Designing an antibody Fv against a Sphingomonas HicA toxin

Target, a HicA-family addiction module toxin: MPKRPVVSGAQAVRALERLGYVAMRQRGSHVVPRRAERGCVVPLHGKIRAGILATILRRADVPDEDFFGAIR

Starting Fv: VH: EVQLVESGGSVVQPGRALRLSCAASGITFSEEEMYWVRQAPGKGLEWLGYITRSRGRTYYADSVKGRFTISRDNSKNTLYLQMNSLRIEDTAVYYCAKENLILSSLYVVLDVWGQGTTVTVSS VL: QSVLTQPRSVSGSPGQSVTISCTGTSSDVGYYNYVSWYQQHPGKAPKFMIYDVSNRPSGVPDRFSGSKSGNTASLIISGLQAEDEADYYCSSQDDDNPAVFGGGTQLTVL

The predicted pose of the binder on its target:
Amino acid sequence: MPKRPVVSGAQAVRALERLGYVAMRQRGSHVVPRRAERGCVVPLHGKIRAGILATILRRADVPDEDFFGAIR
Amino acid sequence: EVQLVESGGSVVQPGRALRLSCAASGITFSEEEMYWVRQAPGKGLEWLGYITRSRGRTYYADSVKGRFTISRDNSKNTLYLQMNSLRIEDTAVYYCAKENLILSSLYVVLDVWGQGTTVTVSS
Amino acid sequence: QSVLTQPRSVSGSPGQSVTISCTGTSSDVGYYNYVSWYQQHPGKAPKFMIYDVSNRPSGVPDRFSGSKSGNTASLIISGLQAEDEADYYCSSQDDDNPAVFGGGTQLTVL
């Protein structure tokens, strides 16, 4: 029931960086952050739809609590 | 050469339970995100839920939440669907599928599917 | 939750082209380029045909192509062959569901 806060691609990348991901490179409209052997793809343009954010966090193995705790 | 093979489908009465299996080969199963999708006779495809490669976290469609449980046994390369409190509307072909994690797409793309196993719930 | 609307059926003659539409909203099909297509022959599992609107995975013939305009994605099948007779499903993602399927389109090759 609680809605996820709306975040931009840039906010998501910064939050992932605070959680130990290192931005590797930009691939067109996406950045591919990595942490150890894990990577994820983040769209840079506009606000991230909630379903896509859920997929990003699932693939990055990042719990919602950790991610949103790293958002300012 | 990636193969997914479902088994365990049968005819059961409403209110009963059934466990489906999906045997995987040709992949490193522990690194795969796995899905269950069903198709009622003459109807379209309905996703049911998934289980992640890390931590084995699960998510379910509202239609089956609380009744169905997805699990995996990485030592047996096998995905499971435990179906409890079965209803007539659960009658369907049940497919397992794997997400493609290599394509740069950020949405679910199911690139390998099993041939399905049929569950019929009838009195 | 999102509804992806497809025509119930389409038909075409061998060698011709057909287009199958998939209409969503500005918050799904119209927001990103995240549309995929699956082909399903009777009694068989779905086969992955198109991703990211227009990309073909290895092994899919180039007579299958895709496009999108606004909130509508299209699967285009040129040079129709008898084996193309099947059901076709589009798929995308919405805010609550990791996979949303269209209702399916039955293609008949006459």

The site combines an arginine-rich patch (Arg38, Arg58, Arg59) beside Asp61, a largely nonpolar surface (His30, Val41, Pro43, Ile52), and the stretch from Lys47 to Thr55. Numbering is sequential along each chain, and residues without a VH or VL label are the target's. All structures and binding outcomes here are computational estimates, not measurements. Each candidate is built from and compared with the reference, the best design so far.

1. Problem: What do VH p.Arg57Leu (CDR-H2) and p.Ile102Asp (CDR-H3) do? Solution: Predicted affinity rises sharply, making this the reference. Neither new residue touches the target steadily, and VH Arg57's salt bridge to Asp61 goes. However, VH Glu31 now pairs with Arg38, and VH Ser54 hydrogen-bonds to Asp61. A more negative binder may suit this basic site.

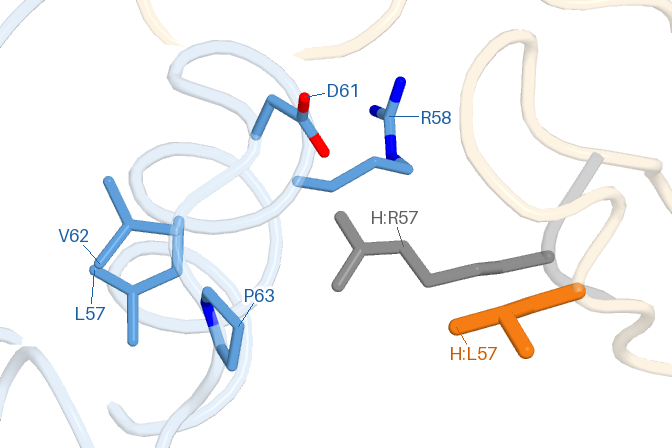
VH p.Arg57Leu near target Arg58 and Asp61, with the old side chain gray, the new one orange and target residues blue. These views use one predicted model apiece and draw its polar contacts as dashes; a bond that most other predictions lack is treated as absent in the text.

2. Problem: How do VL p.Tyr31Asn (CDR-L1) and p.Gln93Asn (CDR-L3) fare? Solution: Predicted binding is greatly reduced. VL Tyr31 hydrogen-bonds to the Lys47 and Arg49 backbones in the reference, and VL Gln93 to Thr55 and the Gly51 backbone. Shorter side chains may not reach, but the candidate has no reliable pose to inspect.

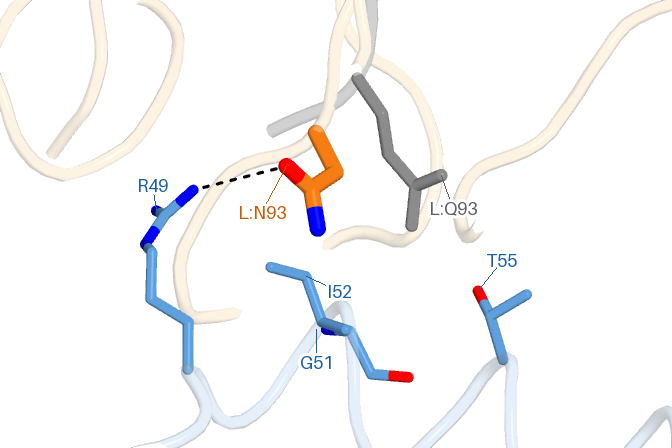
VL p.Gln93Asn with target Gly51 and Thr55.

3. Problem: What follows from VH p.Glu99Arg and p.Tyr107Glu in CDR-H3? Solution: The pair is predicted to be severely damaging, with no dependable pose. VH Glu99 normally forms salt bridges with Arg58 and Arg59, so reversing its charge probably brings repulsion. VH Tyr107 bonds to Arg59 through its backbone.

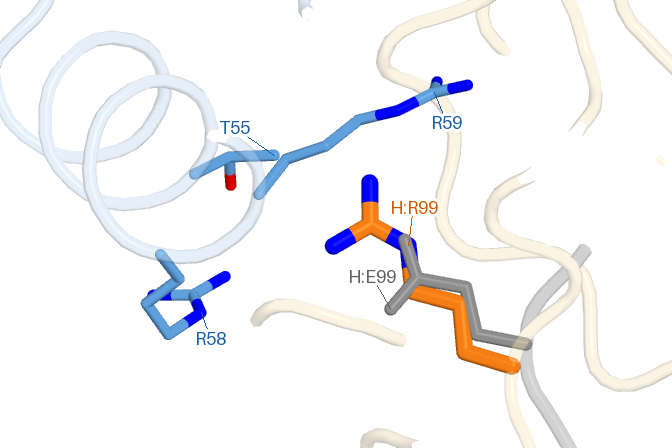
VH p.Glu99Arg with target Arg58 and Arg59.

4. Problem: What about VH p.Arg55Tyr (CDR-H2) with p.Ser104Phe (CDR-H3)? Solution: Predicted affinity falls. VH Phe104 rests against Val32, which serine only grazed, but the VH Arg55–Asp61 salt bridge and VH Ser54–Arg38 hydrogen bond disappear. The nonpolar gain apparently cannot offset them.

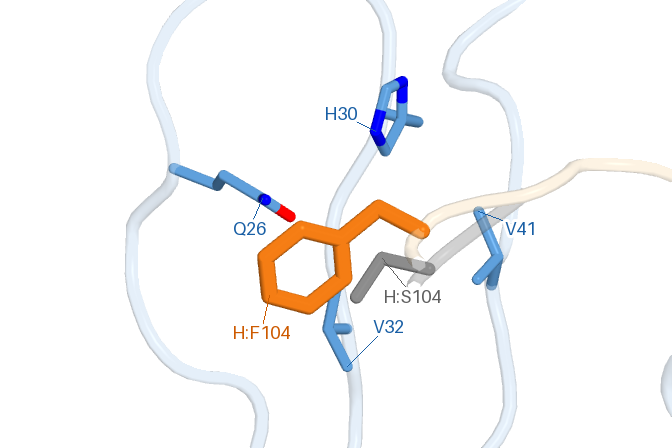
VH p.Ser104Phe with target Val32 and Val41.

5. Problem: How does the Fv respond to VH p.Arg53Gly (CDR-H2) and VL p.Ser27Phe (CDR-L1)? Solution: The calculation strongly disfavors them and settles on no clear pose. Despite their shared charge, VH Arg53 lies against Arg38, and it hydrogen-bonds to the Arg59 backbone. Glycine lacks that reach, while phenylalanine may crowd Arg49, which VL Ser27 just brushes.

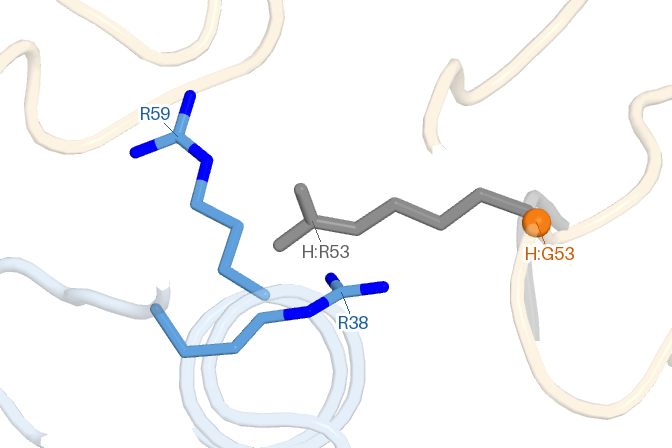
VH p.Arg53Gly with target Arg38 and Arg59.

6. Problem: What is the effect of VH p.Tyr35Met (CDR-H1) with VL p.Tyr32Trp (CDR-L1)? Solution: They are expected to hurt. VL Trp32 keeps Pro43 and His45 and adds Ile52, while VH Met35 skims Arg58, as tyrosine did. The VH Glu31–Arg38 salt bridge is lost, but the local contacts explain little.

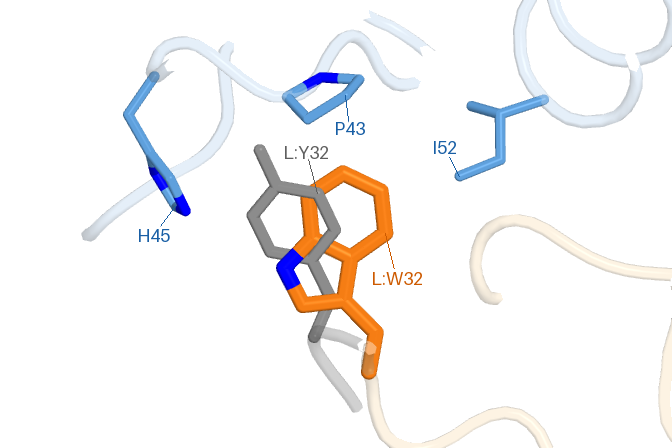
VL p.Tyr32Trp with target Pro43, His45 and Ile52.

7. Problem: What happens with VL p.Tyr34Arg (CDR-L1) and p.Asp95Asn (CDR-L3)? Solution: Predicted binding is reduced. VL Arg34 preserves the packing on Ile52, but VL Asn95 loses aspartate's hydrogen bond to the Gly51 backbone. Both mutations also make the binder more positive, plausibly a drawback near Arg49.

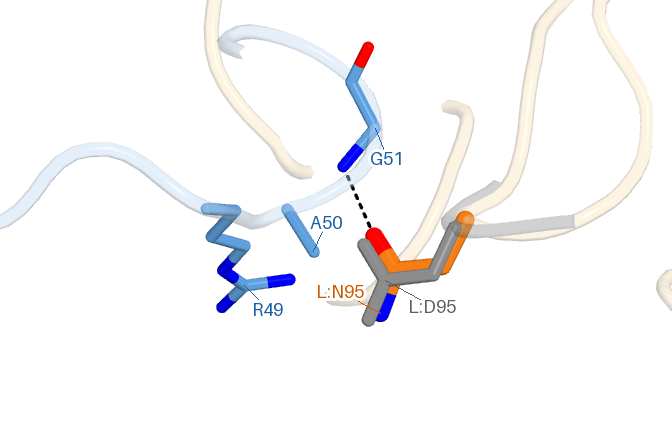
VL p.Asp95Asn with target Arg49, Ala50 and Gly51.

8. Problem: How do VL p.Tyr31Ser and p.Asp95Gly compare? Solution: Predicted affinity falls steeply. Hydrogen bonds to the Lys47, Arg49 and Gly51 backbones vanish, as does packing on Arg49. VL Tyr32 picks up Ile52, but trimming both side chains seems to leave this stretch poorly held.

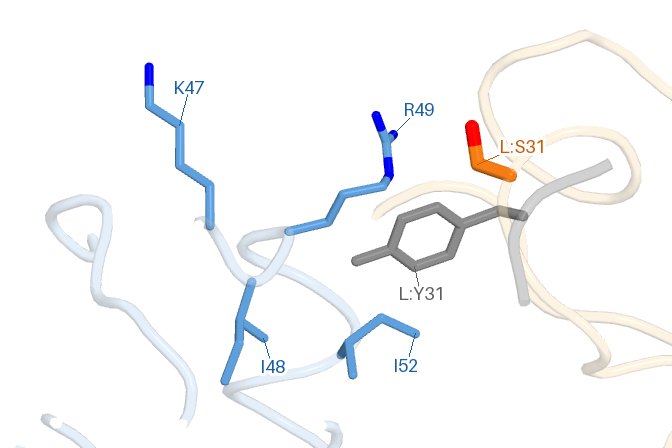
VL p.Tyr31Ser with target Lys47 and Arg49.

9. Problem: What do VH p.Thr52Gly and p.Arg55Gln do in CDR-H2? Solution: They are expected to hurt badly, and the pose becomes uncertain. Glycine removes the side chain that leans on Arg58, and neutral glutamine cannot form a salt bridge with Asp61. Either could be responsible.

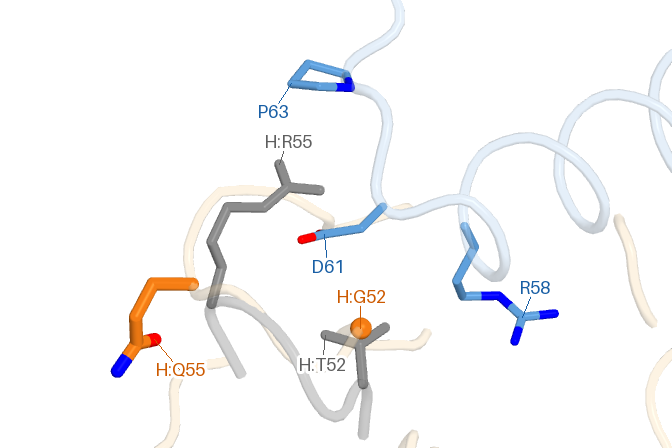
VH p.Thr52Gly and p.Arg55Gln with target Arg58 and Asp61.

10. Problem: What comes of VH p.Arg55Gly with VL p.Gln93Phe? Solution: The calculation heavily disfavors this candidate, finding no trustworthy pose. The charged partner for Asp61 is again removed, and a phenyl ring cannot reproduce glutamine's hydrogen bonds to Gly51 and Thr55.

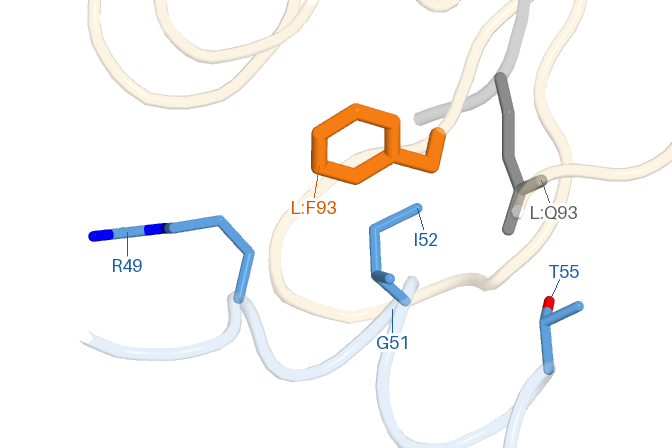
VL p.Gln93Phe with target Gly51 and Thr55.

11. Problem: How do VH p.Ser105Val and p.Leu106Val in CDR-H3 fare? Solution: Predicted binding is greatly improved, and this becomes the reference. VH Val105 gives up serine's side-chain hydrogen bond to Arg59 but keeps the backbone one. VH Val106 retains His30, Val41 and Pro43 and adds Ile52. Compact, branched side chains may seat the loop better, outweighing the lost VH Glu31–Arg38 salt bridge.

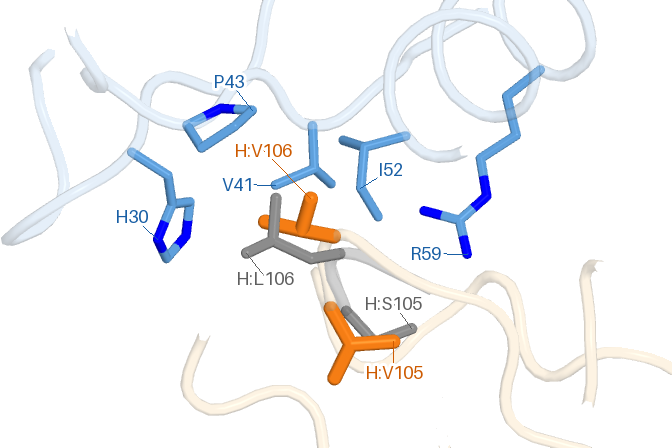
VH p.Ser105Val and p.Leu106Val with target His30, Val41, Pro43, Ile52 and Arg59.

12. Problem: What about VH p.Val106Leu with VL p.Gln93Asn? Solution: Predicted affinity drops markedly. Leucine keeps valine's contacts and adds Val42, while VL Asn93 loses the bonds to Gly51 and Thr55. Touching more residues need not mean a better fit, though neither mutation can be singled out.

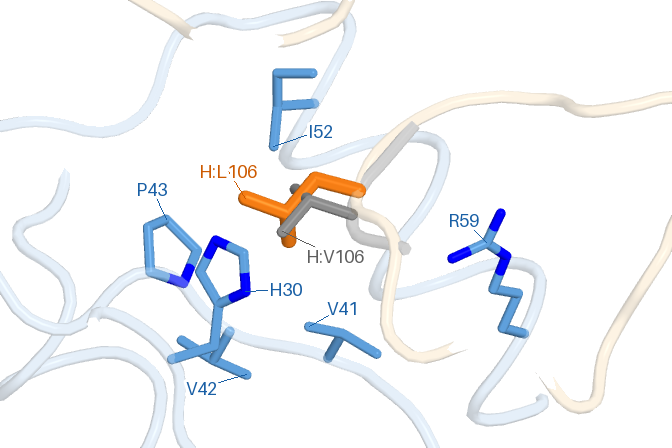
VH p.Val106Leu with target His30, Val41, Val42, Pro43 and Ile52.

13. Problem: What results from VH p.Val108Ile (CDR-H3) and VL p.Tyr31Asn? Solution: Predicted binding is essentially unchanged, so the reference stays. Like valine, VH Ile108 only skirts Thr55, Arg58 and Arg59. VL Asn31 lets go of Lys47 and Arg49, perhaps offset by a restored VH Glu31–Arg38 salt bridge and a VL Gln93 backbone bond to Arg49.

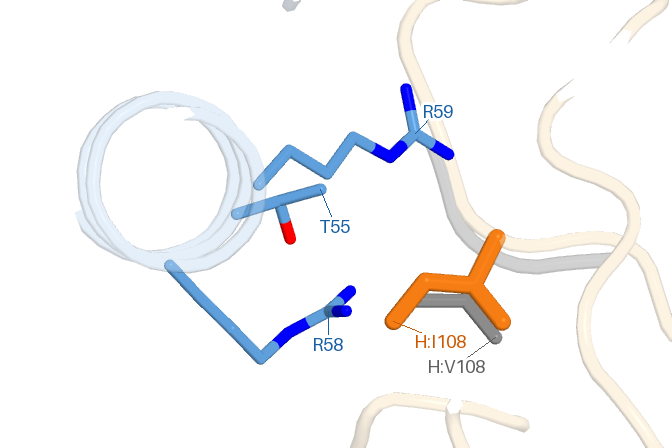
VH p.Val108Ile with target Thr55, Arg58 and Arg59.

14. Problem: How do VL p.Tyr31Asn and p.Gln93Asn behave in the current reference? Solution: They are predicted to be tolerated, with no real gain, and are not kept. VL Asn31 makes no lasting contact, while VL Asn93 trades Gly51 and Thr55 for hydrogen bonds to Arg49. The contrast with candidate 2 suggests that the two CDR-H3 valines make these VL contacts less critical.

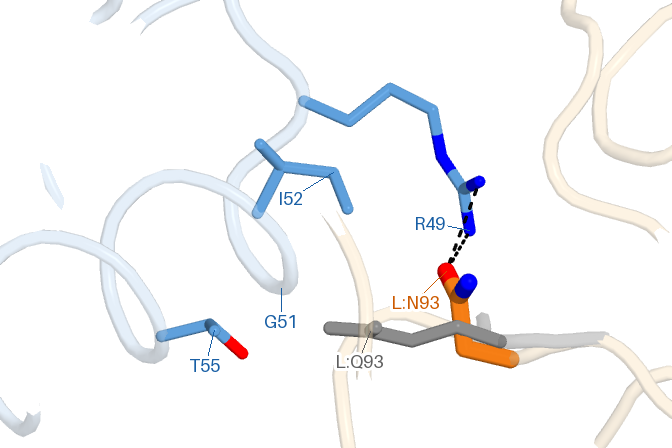
VL p.Gln93Asn with target Arg49, Gly51 and Thr55.

15. Problem: What do VH p.Arg53Tyr and p.Tyr107Ala bring? Solution: They are predicted to be highly damaging. VH Tyr53 packs against and hydrogen-bonds to Arg38 but misses the Arg59 backbone. VH Ala107 keeps its backbone bond to Arg59, though the missing ring may have supported the loop. The VL Gln93–Thr55 bond also goes.

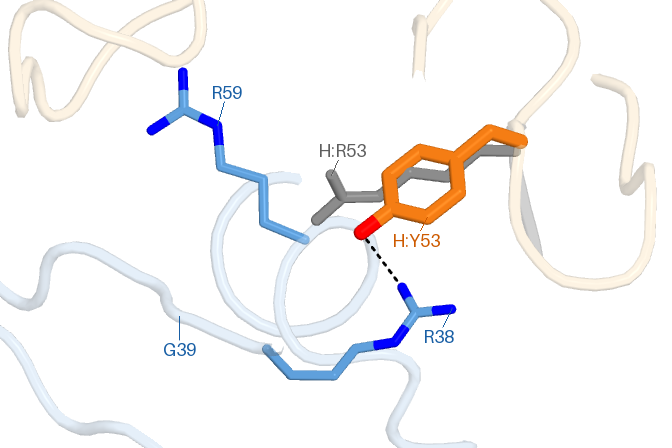
VH p.Arg53Tyr with target Arg38 and Arg59.

16. Problem: What happens with VH p.Tyr35Glu and p.Leu101Ile (CDR-H3)? Solution: The calculation disfavors them. VH Ile101 lies against Arg59 as leucine did, but VH Glu35 loses tyrosine's hydrogen bond to Arg58. Glutamate has a complementary charge yet may be too short.

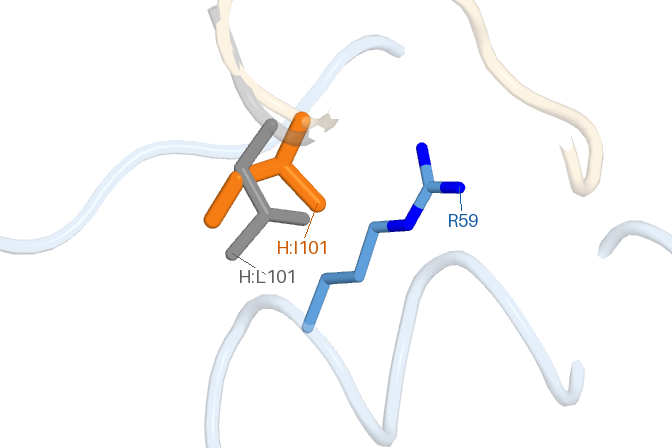
VH p.Leu101Ile with target Arg59.

17. Problem: How do VH p.Tyr35Ser and p.Ser104Arg fare? Solution: Predicted affinity falls substantially. VH Ser35 no longer reaches Arg58, VH Arg104 sits near the target's Arg34, and VH Val106 slips off Pro43. Lost contacts and charge repulsion probably outweigh a new VH Glu33–Arg59 salt bridge.

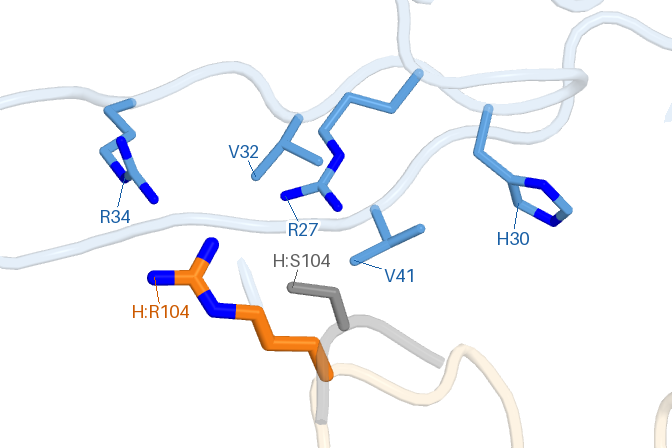
VH p.Ser104Arg with target His30, Val32 and Arg34.

The best design is candidate 11, carrying VH p.Arg57Leu, p.Ile102Asp, p.Ser105Val and p.Leu106Val with VL unchanged. Its predicted binding far exceeds the starting Fv's, and its modelled interface is moderately confident.

Final Fv: VH: EVQLVESGGSVVQPGRALRLSCAASGITFSEEEMYWVRQAPGKGLEWLGYITRSRGLTYYADSVKGRFTISRDNSKNTLYLQMNSLRIEDTAVYYCAKENLDLSVVYVVLDVWGQGTTVTVSS VL: QSVLTQPRSVSGSPGQSVTISCTGTSSDVGYYNYVSWYQQHPGKAPKFMIYDVSNRPSGVPDRFSGSKSGNTASLIISGLQAEDEADYYCSSQDDDNPAVFGGGTQLTVL

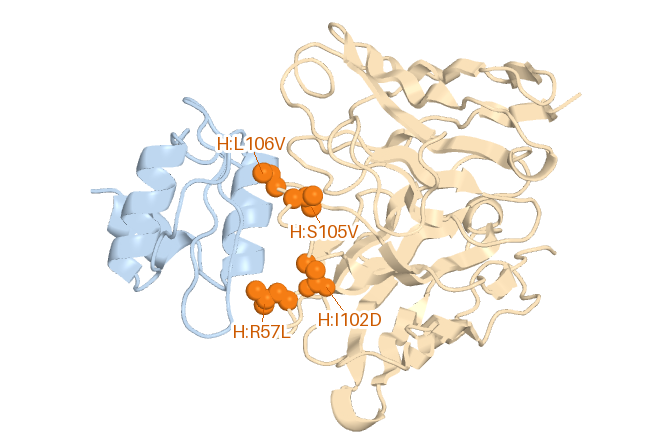
The final complex, with the target pale blue, the binder pale orange and the mutated side chains as orange spheres.

What does this target want? Because the mutations come in pairs, individual preferences are inferences. The predictions favor acidic VH Glu33 and Glu99 against the Arg58–Arg59 patch, supported by VH Tyr35's long polar side chain and packing from VH Tyr50, Thr52 and Leu101. They favor arginine at VH 53 for the Arg59 backbone and at VH 55 for Asp61. Compact valines suit VH 105 and 106, the latter covering His30, Val41, Pro43 and Ile52. In VL, aromatic Tyr32 and Tyr34 cover Ile52 and acidic Asp95 meets Arg49, while asparagine is tolerated at VL 31 and 93 alongside the two valines.

The calculations argue against adding positive charge near the target's arginines, cutting contact residues down to glycine, and adding bulk merely to touch more of the target.